The target is a PqqD family protein from Streptosporangiales, possibly a single domain of it.

Target sequence: MDLQHFPIREKEVRAYRVDGKTILFRYLDRYQTNEVGGFIVARCDARHTVDDIVLSLMERYEIDRERALGAVTGFLRDMRAKGFLRLTDKNEA

Starting nanobody, numbered sequentially along the chain: DVQLQASGGGSVQAGGSLRLSCVASQNLSIFKIVGWYRQVPGSQRERVALIENDNIEYAGSVEGRFTISRDNAKNSIYLQMNNLKPEDSAVYYCRAIHERHYWGQGTQVTVSS

The predicted pose of the binder on its target:
Amino acid sequence: MDLQHFPIREKEVRAYRVDGKTILFRYLDRYQTNEVGGFIVARCDARHTVDDIVLSLMERYEIDRERALGAVTGFLRDMRAKGFLRLTDKNEA
Amino acid sequence: DVQLQASGGGSVQAGGSLRLSCVASQNLSIFKIVGWYRQVPGSQRERVALIENDNIEYAGSVEGRFTISRDNAKNSIYLQMNNLKPEDSAVYYCRAIHERHYWGQGTQVTVSS
Repeated sequence: MDLQHFPIREKEVRAYRVDGKTILFRYLDRYQTNEVGGFIVARCDARHTVDDIVLSLMERYEIDRERALGAVTGFLRDMRAKGFLRLTDKNEA
Repeated sequence: DVQLQASGGGSVQAGGSLRLSCVASQNLSIFKIVGWYRQVPGSQRERVALIENDNIEYAGSVEGRFTISRDNAKNSIYLQMNNLKPEDSAVYYCRAIHERHYWGQGTQVTVSS
């Protein structure tokens, strides 16, 4: 996974906050994230690199880089496989 | 390995000003996240001000009174604190994040009524 790429939610994906949790919808498919997953999804906006999200997670949860990197890349890999997001090599800001 | 040295704390009367400095032993420019935090004994550490890439964020209680800045040429992070209040009294810590968390040793700020 290229840490300098920009995660972005797929165009058809909607994100809703319900009872403090984030739920992703893609057509009829839904997926509920935990708090950390919601934090990551909120930054899948083509304006943050994968590495930016790692650093943000380190600051927010006061965890080391190895743990933050594993959490972010694992989550992004899973969400990409489910069709909820993609990685782009371009900042869309 | 990077070391952060915080300074500039002291005692002032309410309404006064202080400027905190934090000097990095090496190239500060590699750190996309730098910040100032404060802690009163018996309480959790509180974020005061953060620079994340080009974005700056302040705690609501200090917004409009405090200004964070950085000078990469001097390997320094600053916190200008104006219109100080007794509730601003705390130990202030600088922090820089890249591969690891780097913390300064802290500098005491005491604001008397």

All structures and binding effects described here are inferred by computation, not observed in experiments.

## Step 1

How does the nanobody fare with L50->G/R100->T, in CDR2 and CDR3?

Prediction: It ranks far worse, so the starting sequence remains the working design. Binder L50 rests against target E59, while binder R100 only grazes target M58. The variant cannot be placed reliably. Glycine removes the side chain at 50 and loosens the backbone, a plausible cause, though T100 may contribute.

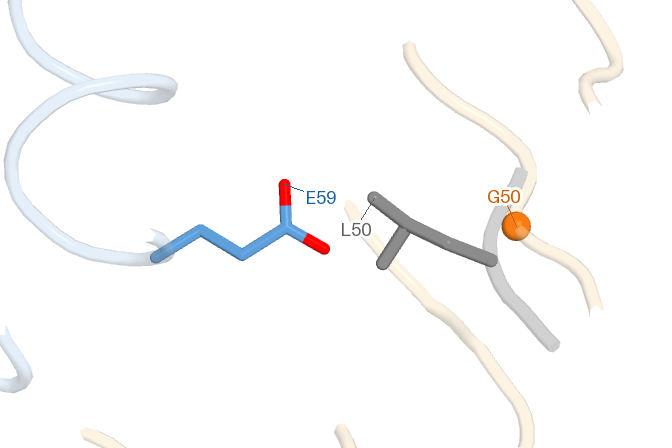
L50->G beside target E59, with the old side chain gray, the new one orange and target residues blue. Dashes in these pictures mark polar contacts in a single prediction; some don't hold up in repeat predictions, and the text doesn't count them.

## Step 2

What is the effect of L50->P/N55->D, both in CDR2?

Prediction: The pair ranks better and becomes the working design. Proline keeps leucine's packing against target E59, and binder R95 gains a hydrogen bond to that residue's backbone. Binder position 55 has no lasting target contact before or after. Proline may stiffen the loop usefully, but neither substitution can be credited alone.

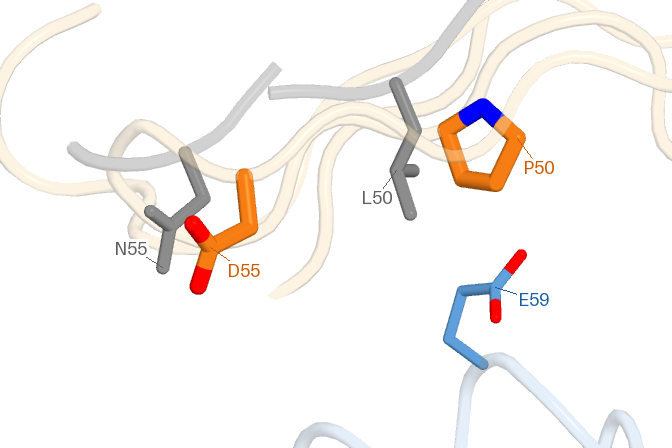
L50->P/N55->D, shown with target E59.

## Step 3

How does E52->H/H101->Y, in CDR2 and CDR3, compare with the working design?

Prediction: It ranks worse and is dropped. Binder E52 hydrogen-bonds to target S56; histidine bonds to and packs against both S56 and E59. Binder H101 lies against target M58 and E62 and bonds to the I63 backbone; tyrosine adds a bond to the M58 backbone and packing on I63. Binder R95 gains a salt bridge to target E62 but stops packing on E59. That loss may matter, since the added contacts bring no benefit.

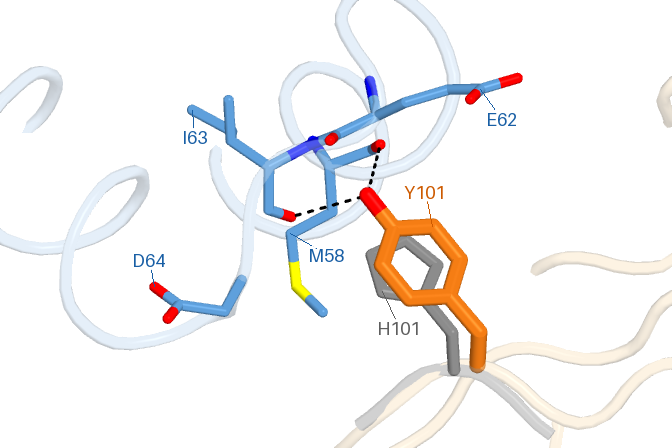
H101->Y with target M58, E62, I63 and D64.

## Step 4

What follows from N53->R/I97->H, in CDR2 and CDR3?

Prediction: The pair is predicted to be severely damaging and is discarded. Binder N53 only brushes target D52, whereas binder I97 packs against target M58 and E59. No dependable binding arrangement emerges for the variant. A polar ring may be a poor replacement for isoleucine beside methionine, although R53 could also be responsible.

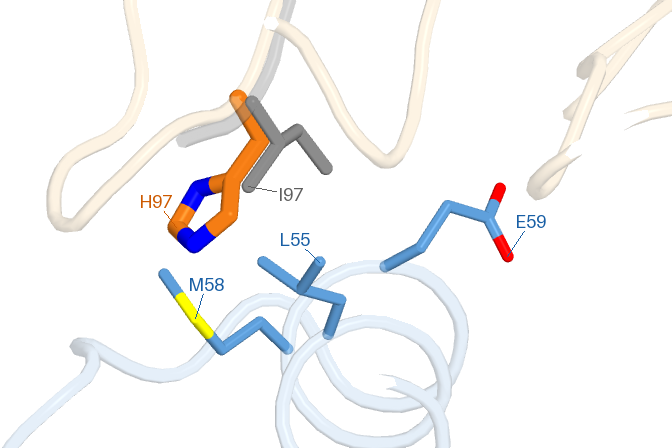
I97->H near target L55, M58 and E59, with the variant overlaid on the earlier design's pose.

## Step 5

Where does I33->T/P50->D, in CDR1 and CDR2, rank?

Prediction: Far worse, leaving the working design unchanged. Binder I33 packs against target L55 and E59, and binder P50 against E59. The variant's position on the target is uncertain. Threonine offers less nonpolar surface, and aspartate would put a negative charge beside a glutamate, so either could disrupt this patch.

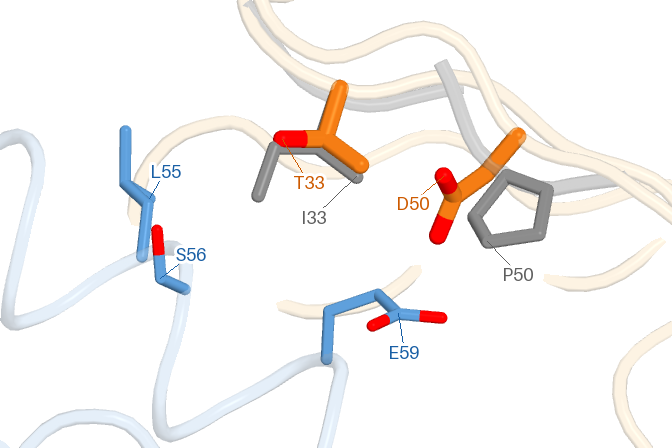
I33->T/P50->D near target L55, S56 and E59, with the variant overlaid on the earlier design's pose.

## Step 6

What happens with E52->A/R95->Y, in CDR2 and CDR3?

Prediction: The variant ranks worse and is set aside. Alanine loses binder E52's hydrogen bond to target S56. Tyrosine still packs on and hydrogen-bonds to target E59, but cannot form arginine's salt bridge. Binder Y37 also loses its bond to E59, binder H101 switches its backbone bond from target I63 to M58, and binder N53 settles against target D52. The weakened polar network around E59 and S56 is a likely cost.

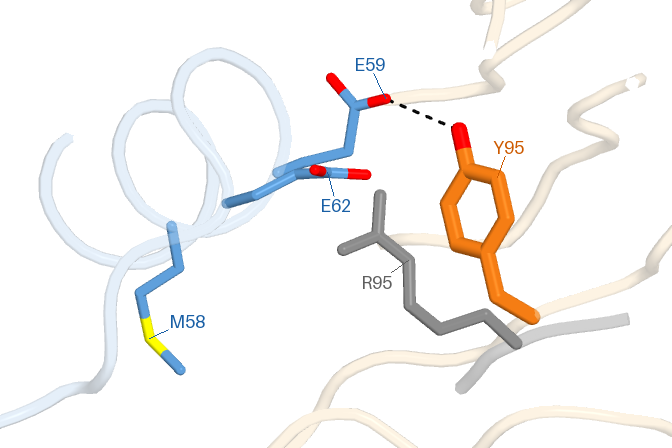
R95->Y with target M58, E59 and E62.

## Step 7

How is P50->L/E99->G, in CDR2 and CDR3, expected to perform?

Prediction: It ranks far worse and is not kept. Binder P50 packs against target E59, while binder E99 only skims target M58 and R65. The variant has no trustworthy placement. Leucine already packed at 50 in the starting design, so suspicion leans toward glycine making CDR3 too flexible.

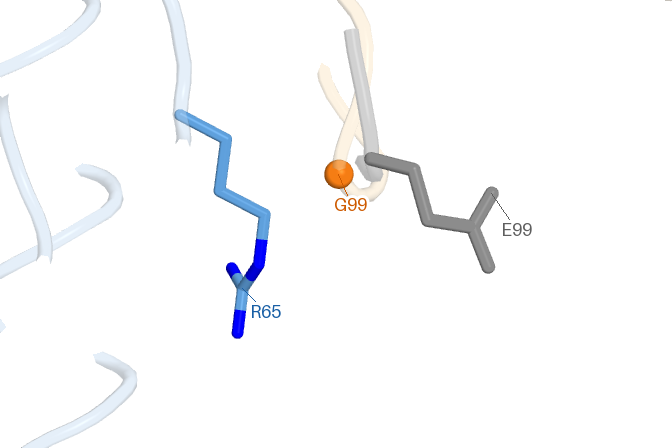
E99->G near target R65, with the variant overlaid on the earlier design's pose.

## Step 8

What does P50->L/N53->F, both in CDR2, do to the design?

Prediction: This pair is predicted to be advantageous and becomes the working design, with binder D55 retained. Where asparagine only brushed target D52, phenylalanine lays a broad ring against target H48 and D52. Leucine keeps the packing on target E59. Binder R95 loses its bond to the E59 backbone, and binder H101 its packing on target E62. Since position 50 simply returns to its starting residue, the ring is the likelier source of the gain.

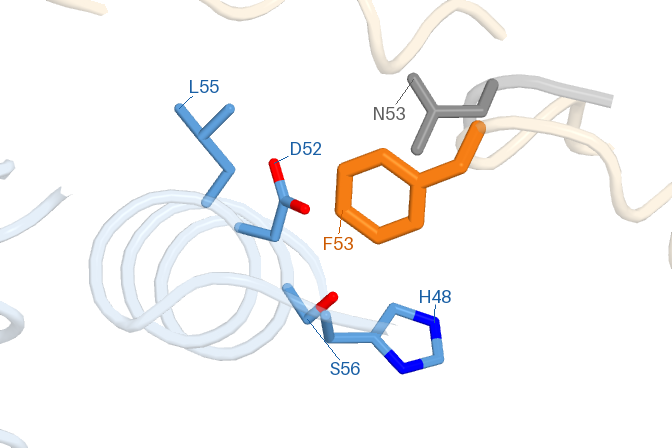
N53->F with target H48, D52, L55 and S56.

## Step 9

How does E99->L/R100->K, both in CDR3, affect the ranking?

Prediction: The pair is predicted to be tolerated, ranking about the same, and the working design stays. Leucine packs against target R65, which binder E99 only skimmed. Lysine, like arginine, grazes target M58 and carries a positive charge. These positions appear peripheral, and the extra packing brings no evident gain.

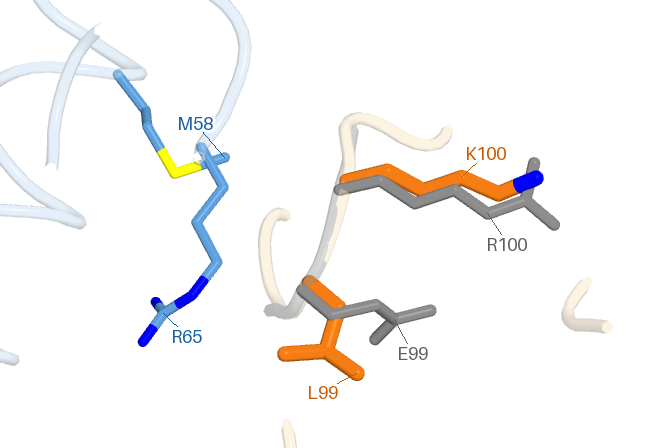
E99->L/R100->K with target M58 and R65.

## Step 10

What is the outcome of I33->L/H101->Y, in CDR1 and CDR3?

Prediction: It ranks far worse and is dropped. Leucine retains isoleucine's packing on target L55 and E59. Tyrosine gives up histidine's contact with target M58 and its bond to the I63 backbone, instead packing on target E62 and bonding to its backbone. Y101 also featured in a setback in step 3, so its bulk may fit poorly, though leucine's different branching could matter too.

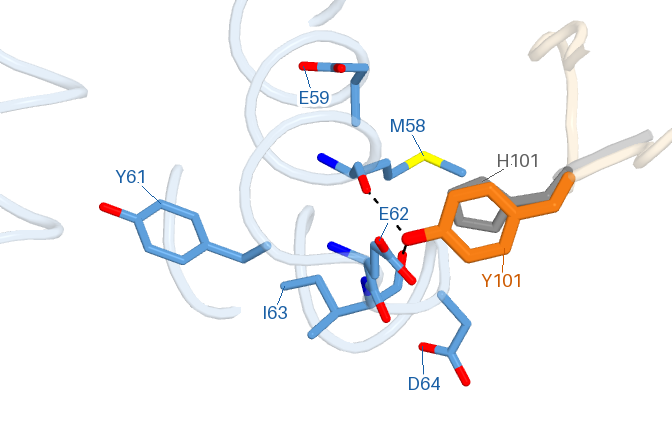
H101->Y with target M58, E59, Y61, E62, I63 and D64.

## Step 11

How does the design respond to E52->T/E99->W, in CDR2 and CDR3?

Prediction: The substitutions are predicted to be heavily damaging and are not adopted. The shorter threonine loses binder E52's hydrogen bond and only grazes target S56. Tryptophan, despite its size, touches target M58 and R65 as lightly as glutamate does. The lost bond may contribute, but the contacts do not explain so large a fall.

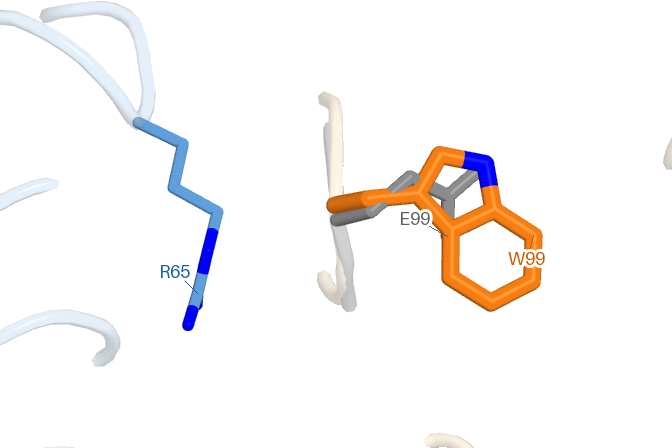
E99->W beside target R65.

## Step 12

Where does I33->Y/I97->V, in CDR1 and CDR3, leave the design?

Prediction: The variant ranks far worse, so both isoleucines stay. Together they cover target L55, M58 and E59, and without them no convincing complex is modelled. Tyrosine may crowd the helix, while valine may leave a gap beside M58.

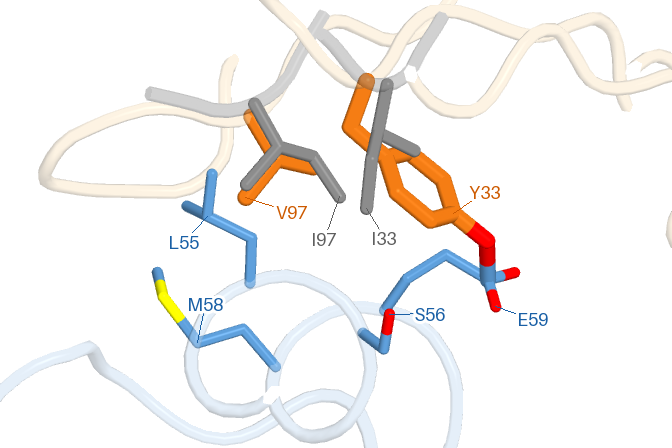
I33->Y/I97->V with target L55, S56, M58 and E59.

## Step 13

What comes of L50->F/R100->L, in CDR2 and CDR3?

Prediction: This variant ranks far worse and is discarded. Its placement is too uncertain to tell what becomes of binder L50's packing on target E59 or binder R100's light touch on target M58. Phenylalanine may be too large for a space that accepts leucine or proline, and losing the charge at 100 may also count.

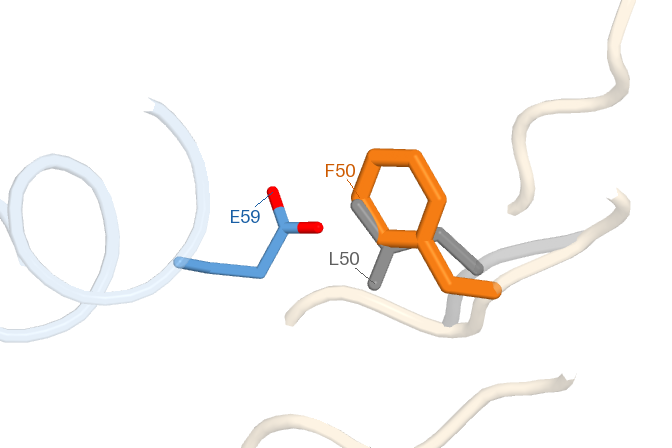
L50->F beside target E59.

## Step 14

How does L50->I/F53->A, both in CDR2, compare?

Prediction: The pair is predicted to be strongly damaging, and the working design stands. Isoleucine still packs against target E59, but alanine loses phenylalanine's contacts with target H48 and D52. A new salt bridge between binder E99 and target R65 does not compensate. This fits step 8 in pointing to the ring's value, although I50 is not tested separately.

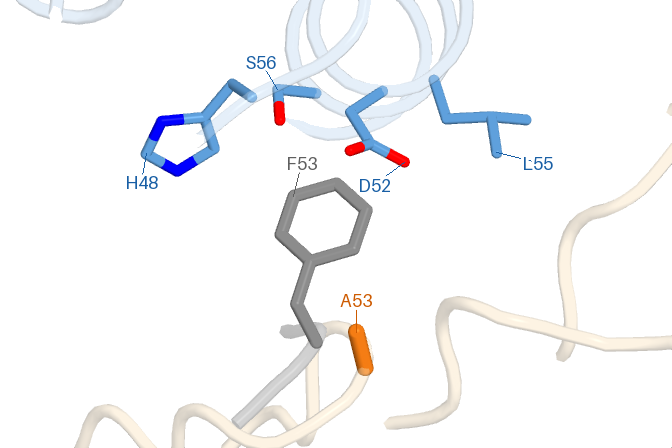
F53->A with target H48, D52, L55 and S56.

## Step 15

What is expected of R100->F/H101->I, both in CDR3?

Prediction: The variant ranks worse and is not carried forward. Phenylalanine grazes target M58 just as arginine does. Isoleucine loses histidine's packing on M58 and its bond to the target I63 backbone, touching both only lightly. Its side chain cannot hydrogen-bond, which may explain the decline.

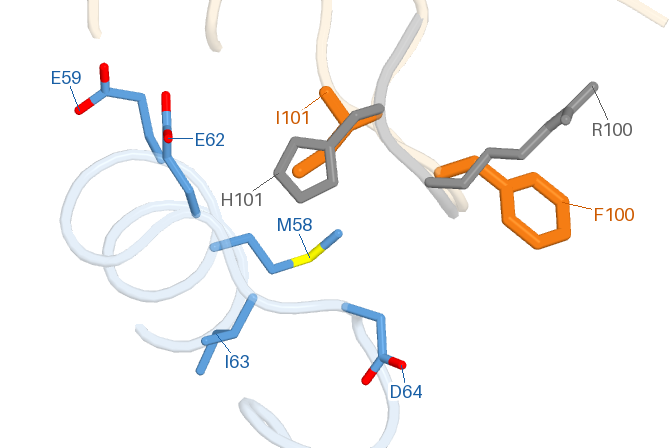
R100->F/H101->I with target M58, E59, E62, I63 and D64.

## Step 16

How does K32->N/E99->K, in CDR1 and CDR3, fare?

Prediction: It ranks far worse and is set aside. Binder K32 forms a salt bridge with target D52 and lies along target L55; the short, neutral asparagine does neither. Lysine at 99 only skims target M58 and R65, as glutamate did, but brings like charges near each other. Binder F53 gains packing on L55, apparently too little to offset the lost salt bridge.

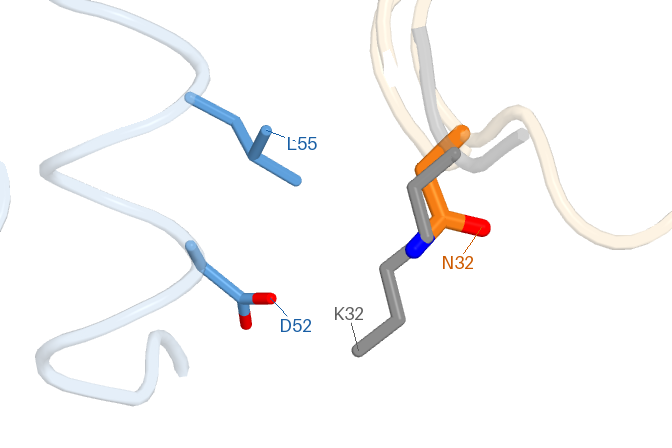
K32->N with target D52 and L55.

## Step 17

What results from I30->L/H101->N, in CDR1 and CDR3?

Prediction: The pair is predicted to be very damaging and is dropped. Neither residue at binder position 30 makes a lasting target contact. Asparagine keeps histidine's bond to the target I63 backbone but loses the packing on target M58, while binder R95 gains bonds to the backbones of target M58 and E59. Hydrogen bonding alone may not suffice at 101, though L30 could also alter CDR1's shape.

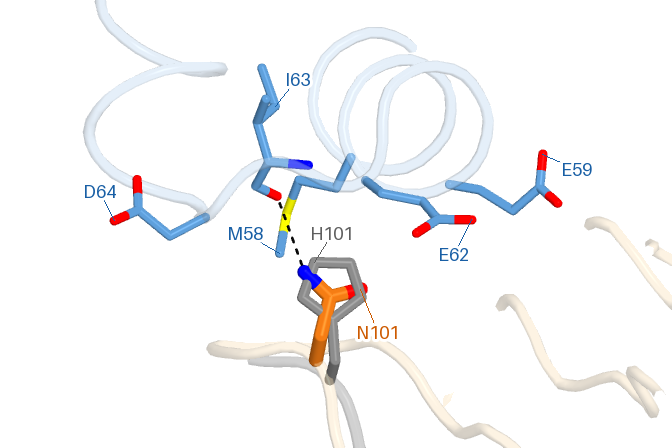
H101->N with target M58, E59, E62, I63 and D64.

## Step 18

What is the effect of I33->V/L50->R, in CDR1 and CDR2?

Prediction: The variant ranks far worse and is not kept. Binder I33 and L50 both pack against target E59, with I33 also reaching target L55, and their replacement leaves no reliable placement. Valine may fall short. Arginine could in principle pair with E59, but may crowd a site already served by binder R47 and R95.

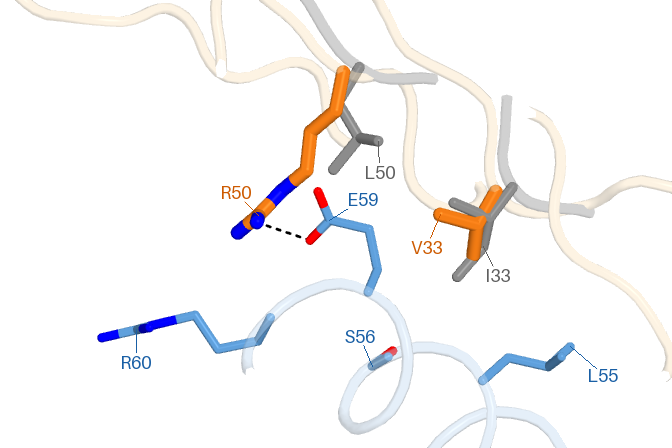
I33->V/L50->R with target L55, S56, E59 and R60.

## The resulting design

The best design overall is that of step 8, which differs from the start by N53->F/N55->D. It ranks far better than the starting nanobody, and its modelled interface is moderately confident.

Final sequence: DVQLQASGGGSVQAGGSLRLSCVASQNLSIFKIVGWYRQVPGSQRERVALIEFDDIEYAGSVEGRFTISRDNAKNSIYLQMNNLKPEDSAVYYCRAIHERHYWGQGTQVTVSS

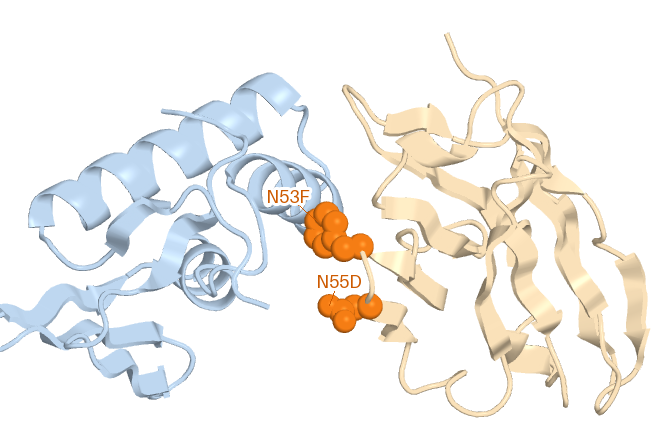
The final complex, with the target pale blue, the binder pale orange and the side chains that differ from the start as orange spheres.

## What this target wants

The predictions favor a binder built around the target helix that carries D52, L55, S56, M58 and E59. Target E59 is the hub: binder R47 and R95 supply positive charge, Y37 a hydrogen bond, and I33, L50 and I97 nonpolar packing. Isoleucine is favored at 33 and 97, where it also covers target L55 and M58 respectively, and leucine or proline at 50.

Toward one end of the site, the predictions favor a long, positive side chain at binder 32 for target D52, an aromatic ring at 53 against target H48 and D52, and glutamate at 52 to reach target S56. At the other end, binder H101 combines packing on target M58 with a bond to the I63 backbone. Binder D55 comes along without a direct contact, and L99 with K100 is tolerated.

The predictions argue against resizing or adding polarity to the nonpolar cluster, placing glycine at binder 50 or 99, removing the charges at 32 and 95, and giving up established contacts for new ones at the edge. Because every substitution is tested in a pair, each preference for a single position remains an inference.